# Shaping a nanobody against a halobacterial YqcI/YcgG protein

The target was a YqcI/YcgG family protein from Halobacteria, or possibly one domain of it. The site on it combined helical surface, around Phe46 to Asp50 and Lys190 to Arg198, with loop segments at Ala89 to Ile91 and Asp183 to Leu185.

Target sequence: MSVSHPRTREAIESAVEAGRLDGWEARRYRAFDETMTDEAPPFPCFFAVDAHETGDLRYLFAPDPTTDAGERTVAEGLAAYLEEAPDIASITSLVVFFEPPDRELSAAAYRDRFWDLLAGLRERDPEPWPDDVPSDPADPEWEFCFAGEPMFVVARAPCYERRRSRYTPHGLELTIQPRWVFDGLSPDTKAGEEARDRIRDRLADYDEIPPHPDIGDYGASGVHEWEQYVLPDTNDDRIDEFPVAPDDWTV

The binder was a nanobody of 119 residues, which at the outset could not be placed on the target with confidence.

Starting sequence: EVQLVESGGGLVQPGGSLRLSCAASGRTSSLLATGWFRQAPGQEREFVALILRVFGITDYSDSAKGRFTISRDNAKNTVYLQMNSLKPEDTGVYFCAASLRSENDPDYWGQGTQVTVSS

Structure prediction before any mutation:
């Protein structure tokens, strides 16, 4: 059985019921399910909550992200997901659960693992960087790309204490959304503006600190989406330089 | 893979009300938005109202604001347009429309239902 194939909610729940899904994988899925279904207060991204409920998310279990196997699993699973995604739903994401580390890690260690993983994915990408997406991360229209697709990537991890929306127990978790998922909800539309306002209001109720100043909209002046991928647990810290050295980043 | 069927049109006096219905079938979970456009004789289709599938966010044209209300019945997979205080200028064919990715670029259209406002 290939571990690189994304699964549906139904397949995971069936496997857990039958005892076929192993200990850490089942625990990661259960924690995610509890987060998406908790109503006191509800998780801020109501698009994710809806997609989980309707079966429109896909889930990938991956080995430790610092290993070749972990990087390969994500590269293969993400490629498969991106090919499938237009046929799933208008709102869909890939959720990646990594095997838990054998010790507690610091916020810096999780940040480094996240960015090293993205750099490794770039080295494994069989497609060149798309011509219509800026390759310079300083450009406000820059987005992470894989398999010719721009996307938004968010990390959750056990190291968060105040930013509850970024907390997940046990290990690193990614949510990956193809850019096209929110094309019709851009900040230039009334629906997109209202959706973002509602998410920010819910975020203010959910987290123990106000939304981070680096949370912003695609293409807005002074905003880089990659600054949101791995947020600090405090609002005083800012990541204002792209975290991967140019020599380590493949375009 | 999505079919849209409108109903509820008719003849009404100025100041009257109508409720239009749009029944959707097929892969409706793939839709971002469902809404209404209208077309008067000799005119281009114009936007009237929309509702997002997720969380029920709505938007209206300037001419519809305050008089028209769009709503959704999830159990019936039906979108409604309640039109109050109707004016002769509201006369036209009302089309249900649905989009996969962009609220401004519908992918599916219904056949239309005639609304006529005259004394």
């Amino acid at each position: 059985m290939s571990v690189s194939h994304p699964r549906t909610r139904e397949a995971i729940e069936s496997a857990v019921e039958a005892g076929r899904l192993d200990g850490w994988e089942a625990r990661r899925y259960r924690a995610f399910d509890e987060t998406m279904t908790d109503e006191a207060p509800p998780f801020p991204c109501f698009f994710a909550v809806d997609a989980h409920e309707t079966g429109d998310l896909r889930y990938l279990f991956a080995p430790d992200p610092t290993t070749d196997a972990g990087e390969r699993t994500v590269a293969e699973g993400l490629a498969a997901y991106l090919e499938e995604a237009p046929d799933i739903a208008s709102i869909t994401s890939l959720v990646v659960f990594f095997e838990p580390p054998d010790r507690e890690l610091s916020a810096a260690a999780y940040r480094d693992r996240f960015w090293d993983l993205l750099a490794g994915l770039r080295e494994r990408d069989p497609e060149p960087w798309p011509d219509d997406v800026p390759s310079d991360p300083a450009d406000p229209e820059w987005e992470f790309c894989f398999a010719g697709e721009p996307m938004f990537v968010v990390a959750r991890a056990p190291c968060y204490e105040r930013r509850r929306s970024r907390y997940t127990p046990h290990g690193l978790e990614l949510t990956i959304q193809p850019r096209w998922v929110f094309d019709g909800l851009s900040p230039d539309t009334k629906a997109g503006e209202e959706a973002r306002d509602r998410i920010r209001d819910r975020l203010a109720d959910y987290d123990e600190i106000p939304p981070h100043p680096d949370i912003g909209d695609y293409g807005a002046s002074g905003v880089h989406e990659w600054e949101q991928y791995v947020l600090p647990d405090t609002n005083d810290d800012r990541i204002d330089e792209f975290p991967v050295a140019p020599d380590d980043w493949t375009v | 893979e999505v079919q849209l069927v409108e109903s509820g049109g008719g003849l009404v006096q100025p100041g009257g009300s109508l409720r239009l219905s749009c029944a959707a079938s097929g892969r409706t979970s793939s839709l971002l938005a469902t809404g209404w456009f209208r077309q008067a004789p000799g005119q281009e289709r114009e936007f009237v109202a929309l509702i997002l599938r997720v969380f029920g966010i709505t938007d209206y044209s300037d001419s519809a604001k305050g008089r028209f209300t769009i709503s959704r019945d999830n159990a019936k997979n039906t979108v409604y347009l309640q039109m109050n205080s109707l004016k002769p200028e509201d006369t036209g064919v009302y089309f249900c429309a649905a989009s996969l990715r962009s609220e401004n670029d519908p992918d599916y259209w219904g056949q239309g239902t005639q609304v006529t406002v005259s004394s």

Every structure and effect described here was computed, with predicted complexes standing in for measurements. Residues are numbered sequentially along each chain, without an antibody numbering scheme. All mutations were in the nanobody, and each mutant was built from and compared with the working design, the best one so far.

## The nanobody's three binding loops

The first mutant had methionine in place of Arg27 and tryptophan in place of Ser30, both in CDR1, plus lysine in place of Arg101 in CDR3. It underperformed in silico. Neither it nor the starting design had a dependable binding mode, so no contacts could explain the difference.

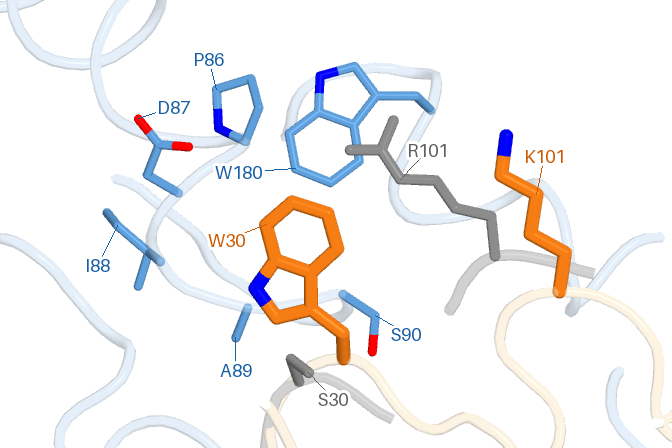
Tryptophan at 30 and lysine at 101 near target Pro86 to Ser90 and Trp180, with old side chains in gray, new ones in orange and target residues in blue. These views use one predicted model apiece and draw its polar contacts as dashes; a bond that most other predictions lack is treated as absent in the text.

In CDR2, isoleucine in place of Val54 was paired with serine in place of Phe55, and predicted affinity fell. The nanobody's position remained uncertain, leaving the cause unclear.

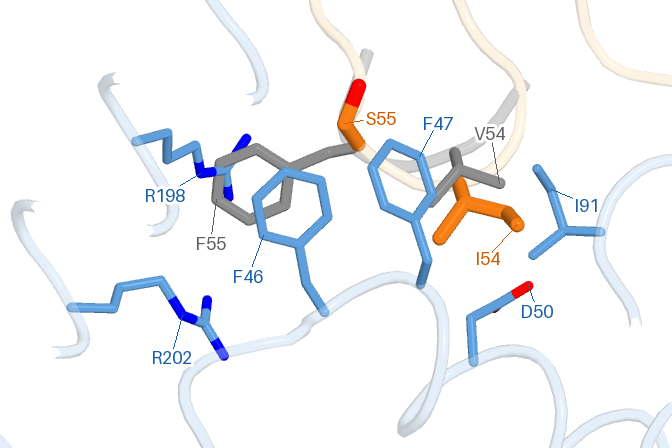
Isoleucine at 54 and serine at 55, with target Phe46, Phe47, Asp50 and Arg198.

With glycine in place of Phe55 and valine in place of Asp59, also in CDR2, predicted affinity rose sharply. A defined complex emerged, in which the backbone of Gly55 hydrogen-bonded to the target's Arg198 and Val59 rested against its Lys190 and Ala191. Glycine has no side chain and permits unusual backbone angles, which may have let the loop approach the helix, though the two mutations were not separated here. This became the working design.

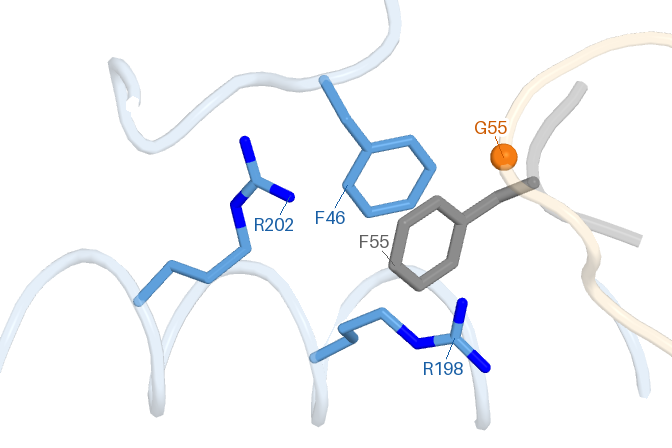
Glycine in place of Phe55, with target Phe46, Arg198 and Arg202.

## Around the target's Ser90 and Gly184

The next mutant combined glutamine in place of Ser30 and histidine in place of Leu32 in CDR1 with glutamine in place of Glu103 in CDR3. Predicted affinity decreased. Ser30 had only grazed the target's Ser90, whereas Gln30 hydrogen-bonded to the backbone of target Pro86. His32 kept the leucine's contact with target Gly184 and added Leu185.

Gln103 gave up the glutamate's packing on target Thr189 and its hydrogen bond to the Ala191 backbone, bonding to the Gly184 backbone instead. The nanobody's Ser29 and Arg101 gained contacts, but its Leu52 left target Phe47. The losses may have outweighed the gains, though no one mutation could be blamed.

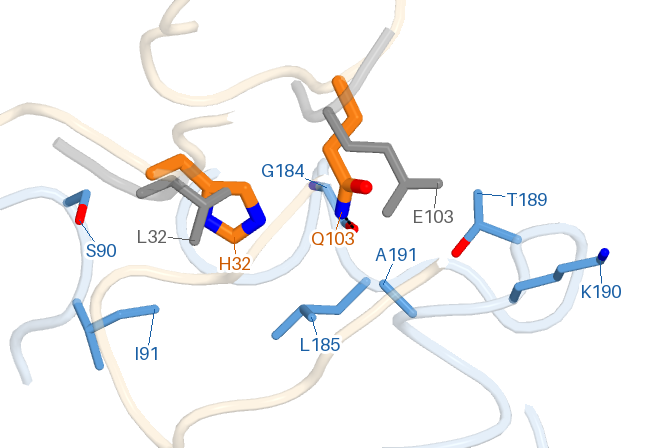
Histidine at 32 and glutamine at 103, with target Gly184, Leu185 and Thr189 to Ala191.

Phenylalanine in place of Leu32, together with histidine in place of Gly55, underperformed in silico. Phe32 extended the packing from target Gly184 to Leu185. His55 lay against target Phe46 and hydrogen-bonded to Asp50, but the glycine's bond to Arg198 disappeared, as did the contact between the nanobody's Leu52 and target Phe47. A side chain at 55 may have displaced CDR2, although the pairing left that uncertain.

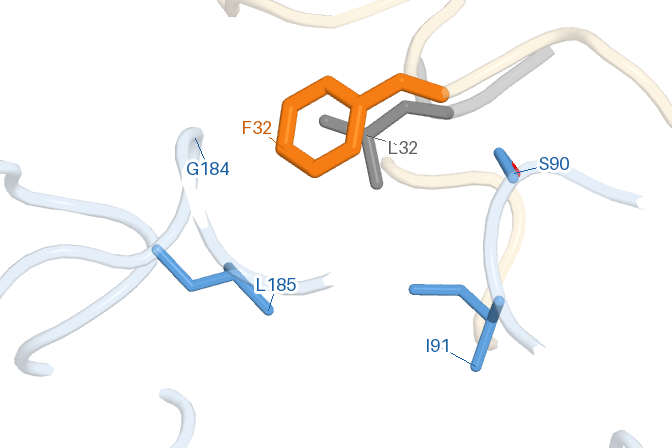
Phenylalanine in place of Leu32, with target Ser90, Ile91, Gly184 and Leu185.

Predicted affinity increased with asparagine in place of Ser29 in CDR1. The serine had merely brushed the target's Ile88, Ala89 and Ser90. Asn29 hydrogen-bonded to the Ile88 backbone, packed against Ala89 and formed a backbone-to-backbone hydrogen bond with Ser90. Its longer side chain, ending in an amide that can both donate and accept hydrogen bonds, probably suited this exposed stretch of main chain. The mutation was kept in the working design.

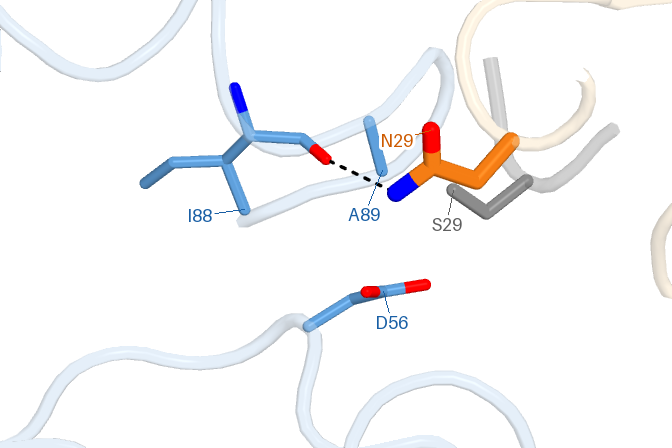
Asparagine in place of Ser29, with target Asp56, Ile88 and Ala89.

## The target helix from Lys190 to Arg198

Aspartate in place of Val59, restoring the starting residue, left predicted affinity essentially unchanged. Asp59 still touched target Lys190 but lost Ala191, while the nanobody's Glu103 gained a hydrogen bond to target Thr189. Position 59 thus seemed tolerant, suggesting that Gly55 had supplied most of the earlier large gain. Valine stayed.

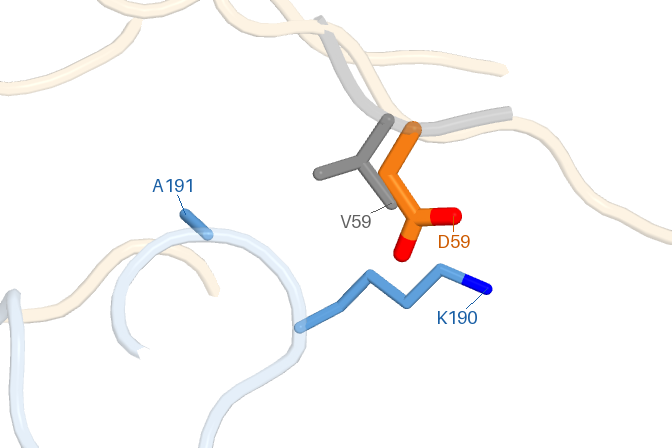
Aspartate in place of Val59, with target Lys190 and Ala191.

Another mutant carried valine in place of Ile57 in CDR2, asparagine in place of Arg101 and arginine in place of Glu103. Its predicted affinity fell. Ile57 had packed against the target's Phe46, Ala191, Glu194 and Ala195, and valine, one carbon smaller, no longer reached Ala191. Arg101 had lain against target Trp180 with a backbone hydrogen bond to Gly184, which Asn101 scarcely touched.

Arg103 traded packing on target Thr189 for a hydrogen bond to the Asp183 backbone, and the nanobody's Asn29 and Leu52 also lost packing. Shortening the side chains at 57 and 101 plausibly loosened the interface.

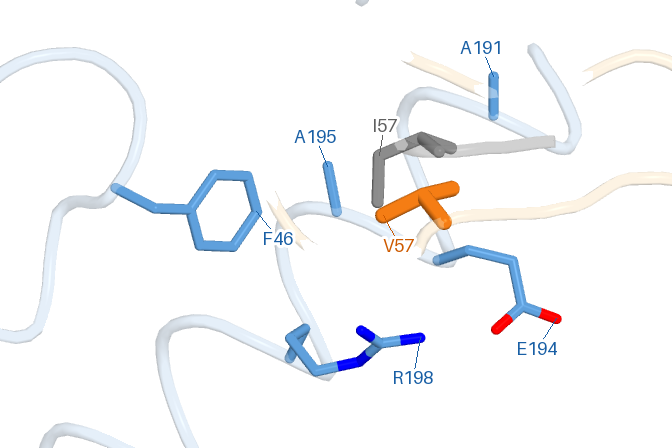
Valine in place of Ile57, with target Phe46, Ala191, Glu194 and Ala195.

## The target's loops and neighboring helices

Glycine in place of Leu32 decreased predicted affinity. The leucine now packed against both Gly184 and Leu185 of the target, while glycine managed only a faint contact with Ser90. Coming from a single mutation, this was good evidence that nonpolar bulk at 32 contributed to the modelled interface.

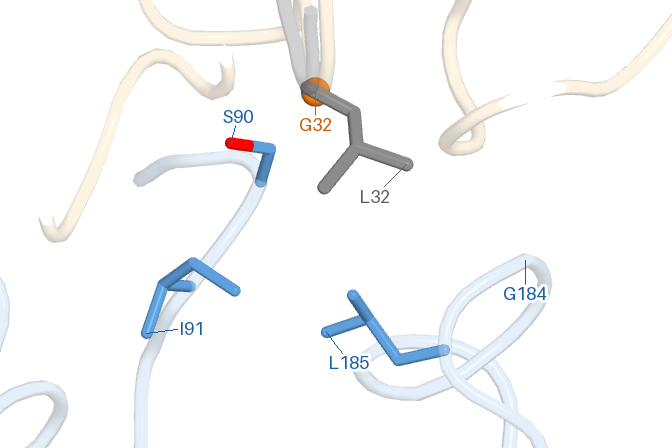
Glycine in place of Leu32, with target Ser90, Ile91, Gly184 and Leu185.

With valine in place of Arg53 in CDR2, asparagine in place of Gly55 and alanine in place of Glu103, predicted affinity fell steeply. In the working design, Arg53 hydrogen-bonded to target Ser90, Gly55 lightly touched Phe46 and Arg198, and Glu103 packed on Thr189. The mutant had no reliable placement. Removing a long hydrogen-bond donor or crowding position 55 could each have contributed.

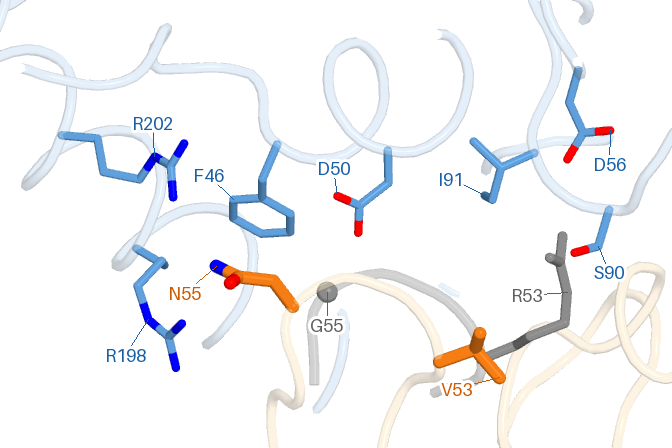
Asparagine at 55 and valine at 53, with target Phe46, Asp50, Ser90 and Arg198.

Tyrosine in place of Ile57, leucine in place of Arg101 and histidine in place of Glu103 together underperformed by a wide margin in silico. The complex again became uncertain. Tyrosine may have been too large for the isoleucine's spot between target Phe46 and Ala195, but the contacts of Arg101 and Glu103 were also at stake.

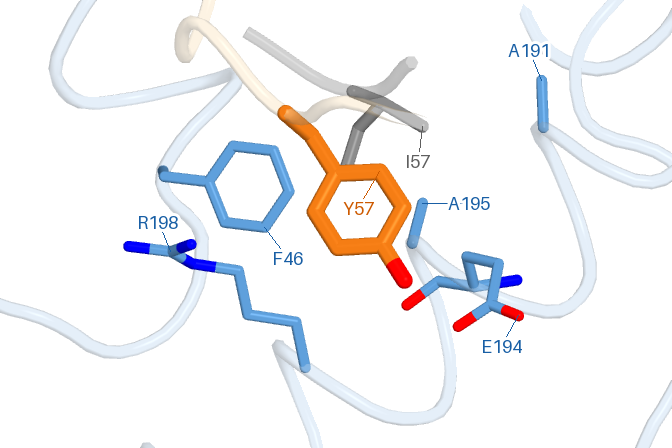
Tyrosine in place of Ile57, with target Phe46, Ala191, Glu194 and Ala195.

Then came lysine in place of Leu31 in CDR1, methionine in place of Leu32 and leucine in place of Gly55. Predicted affinity decreased greatly. Leu31 had hydrogen-bonded through its backbone to target Ser90, next to the packing made by Leu32, but the mutant offered no trustworthy structure for comparison. It shared a side chain at 55 with earlier underperformers, though the new charge at 31 or the flexible methionine may also have mattered.

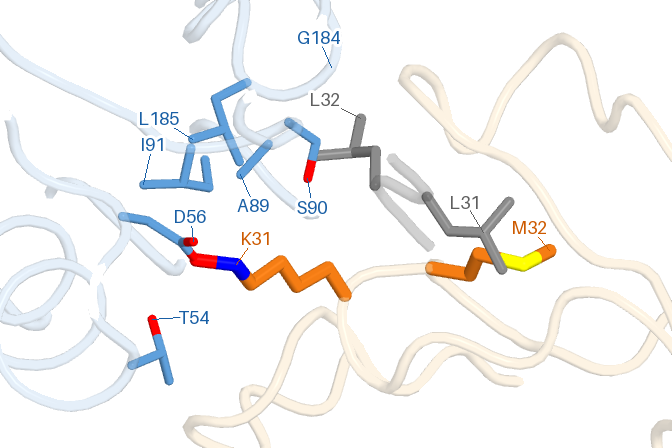
Methionine at 32 and lysine at 31, with target Ala89 to Ile91, Gly184 and Leu185.

For threonine in place of Ile57 with glycine in place of Arg101, predicted affinity fell a long way. The smaller, more polar Thr57 held on to target Glu194 but lost Phe46, Ala191 and Ala195. Gly101 retained the backbone hydrogen bond to target Gly184 but no longer packed against Trp180. Lost side-chain packing was the likely cause, with each position's share unknown.

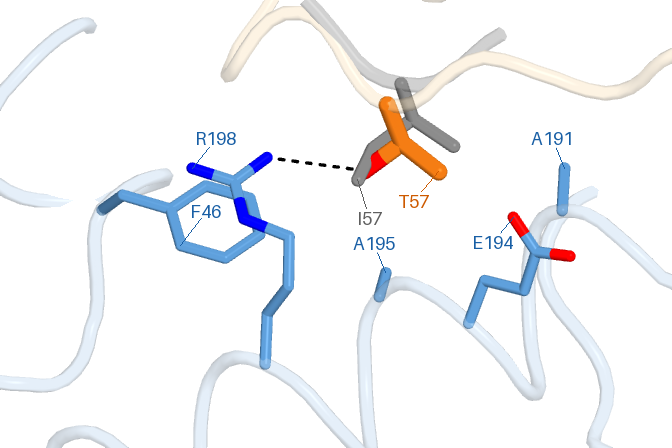
Threonine in place of Ile57, with target Phe46, Ala191, Glu194 and Ala195.

A mutant with isoleucine in place of Leu31, phenylalanine in place of Leu32 and glycine in place of Ser99 in CDR3 outperformed the working design in silico. Ile31 preserved the backbone hydrogen bond to target Ser90, while the broader Phe32 added target Ile91 to Gly184 and Leu185. Position 99 made no lasting contact before or after.

The nanobody's Arg53 gained a salt bridge to target Asp50, though its Leu52 left target Ala191. Arg101 exchanged its Trp180 packing and Gly184 bond for hydrogen bonds to the target backbone at Ser90 and Val181. No mutation could take sole credit, but the result suggested that His55 had been the liability when Phe32 first appeared. All three were kept.

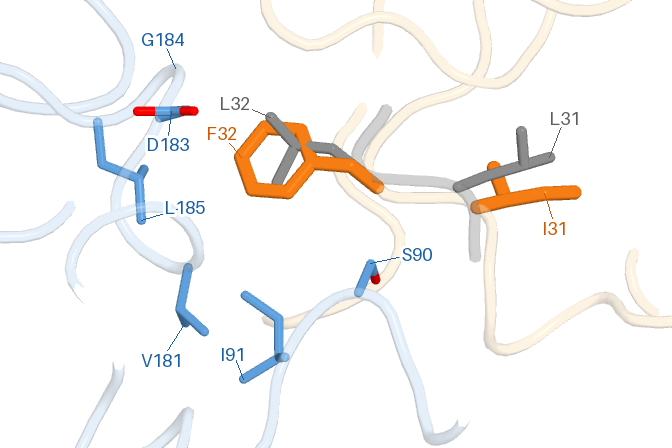
Phenylalanine at 32 and isoleucine at 31, with target Ser90, Ile91, Val181, Gly184 and Leu185.

## What the target wants from a binder

That mutant was the best overall, carrying Asn29, Ile31, Phe32, Gly55, Val59 and Gly99. Its predicted affinity was far above the starting design's, and its interface was modelled with moderate confidence.

Final sequence: EVQLVESGGGLVQPGGSLRLSCAASGRTNSIFATGWFRQAPGQEREFVALILRVGGITVYSDSAKGRFTISRDNAKNTVYLQMNSLKPEDTGVYFCAAGLRSENDPDYWGQGTQVTVSS

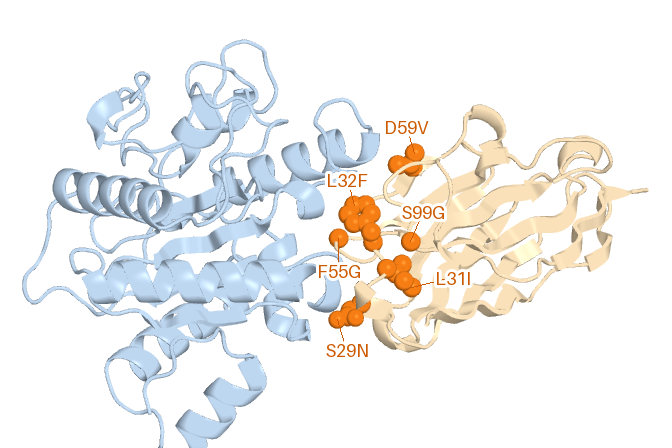
The final complex, with the target pale blue, the nanobody pale orange and side chains that differ from the start shown as orange spheres.

In CDR1, the predictions favored asparagine at 29 to hydrogen-bond with the target's Asp56 and the backbone around Ile88 to Ser90. They also favored a large nonpolar side chain at 32 against target Ile91, Gly184 and Leu185.

In CDR2, they favored glycine at 55 beside target Arg198 and isoleucine at 57 between target Phe46 and Ala195, while 59 accepted valine or aspartate. The best model also had Val54 against target Phe46 and Phe47, Arg53 paired with target Asp50 and, in CDR3, Arg101 hydrogen-bonding to the backbone of both target loops.

The predictions argued against stripping the side chain from 32. Less firmly, since these changes came in combinations, they also disfavored adding a side chain at 55, shrinking or enlarging Ile57, and replacing Arg53, Arg101 or Glu103.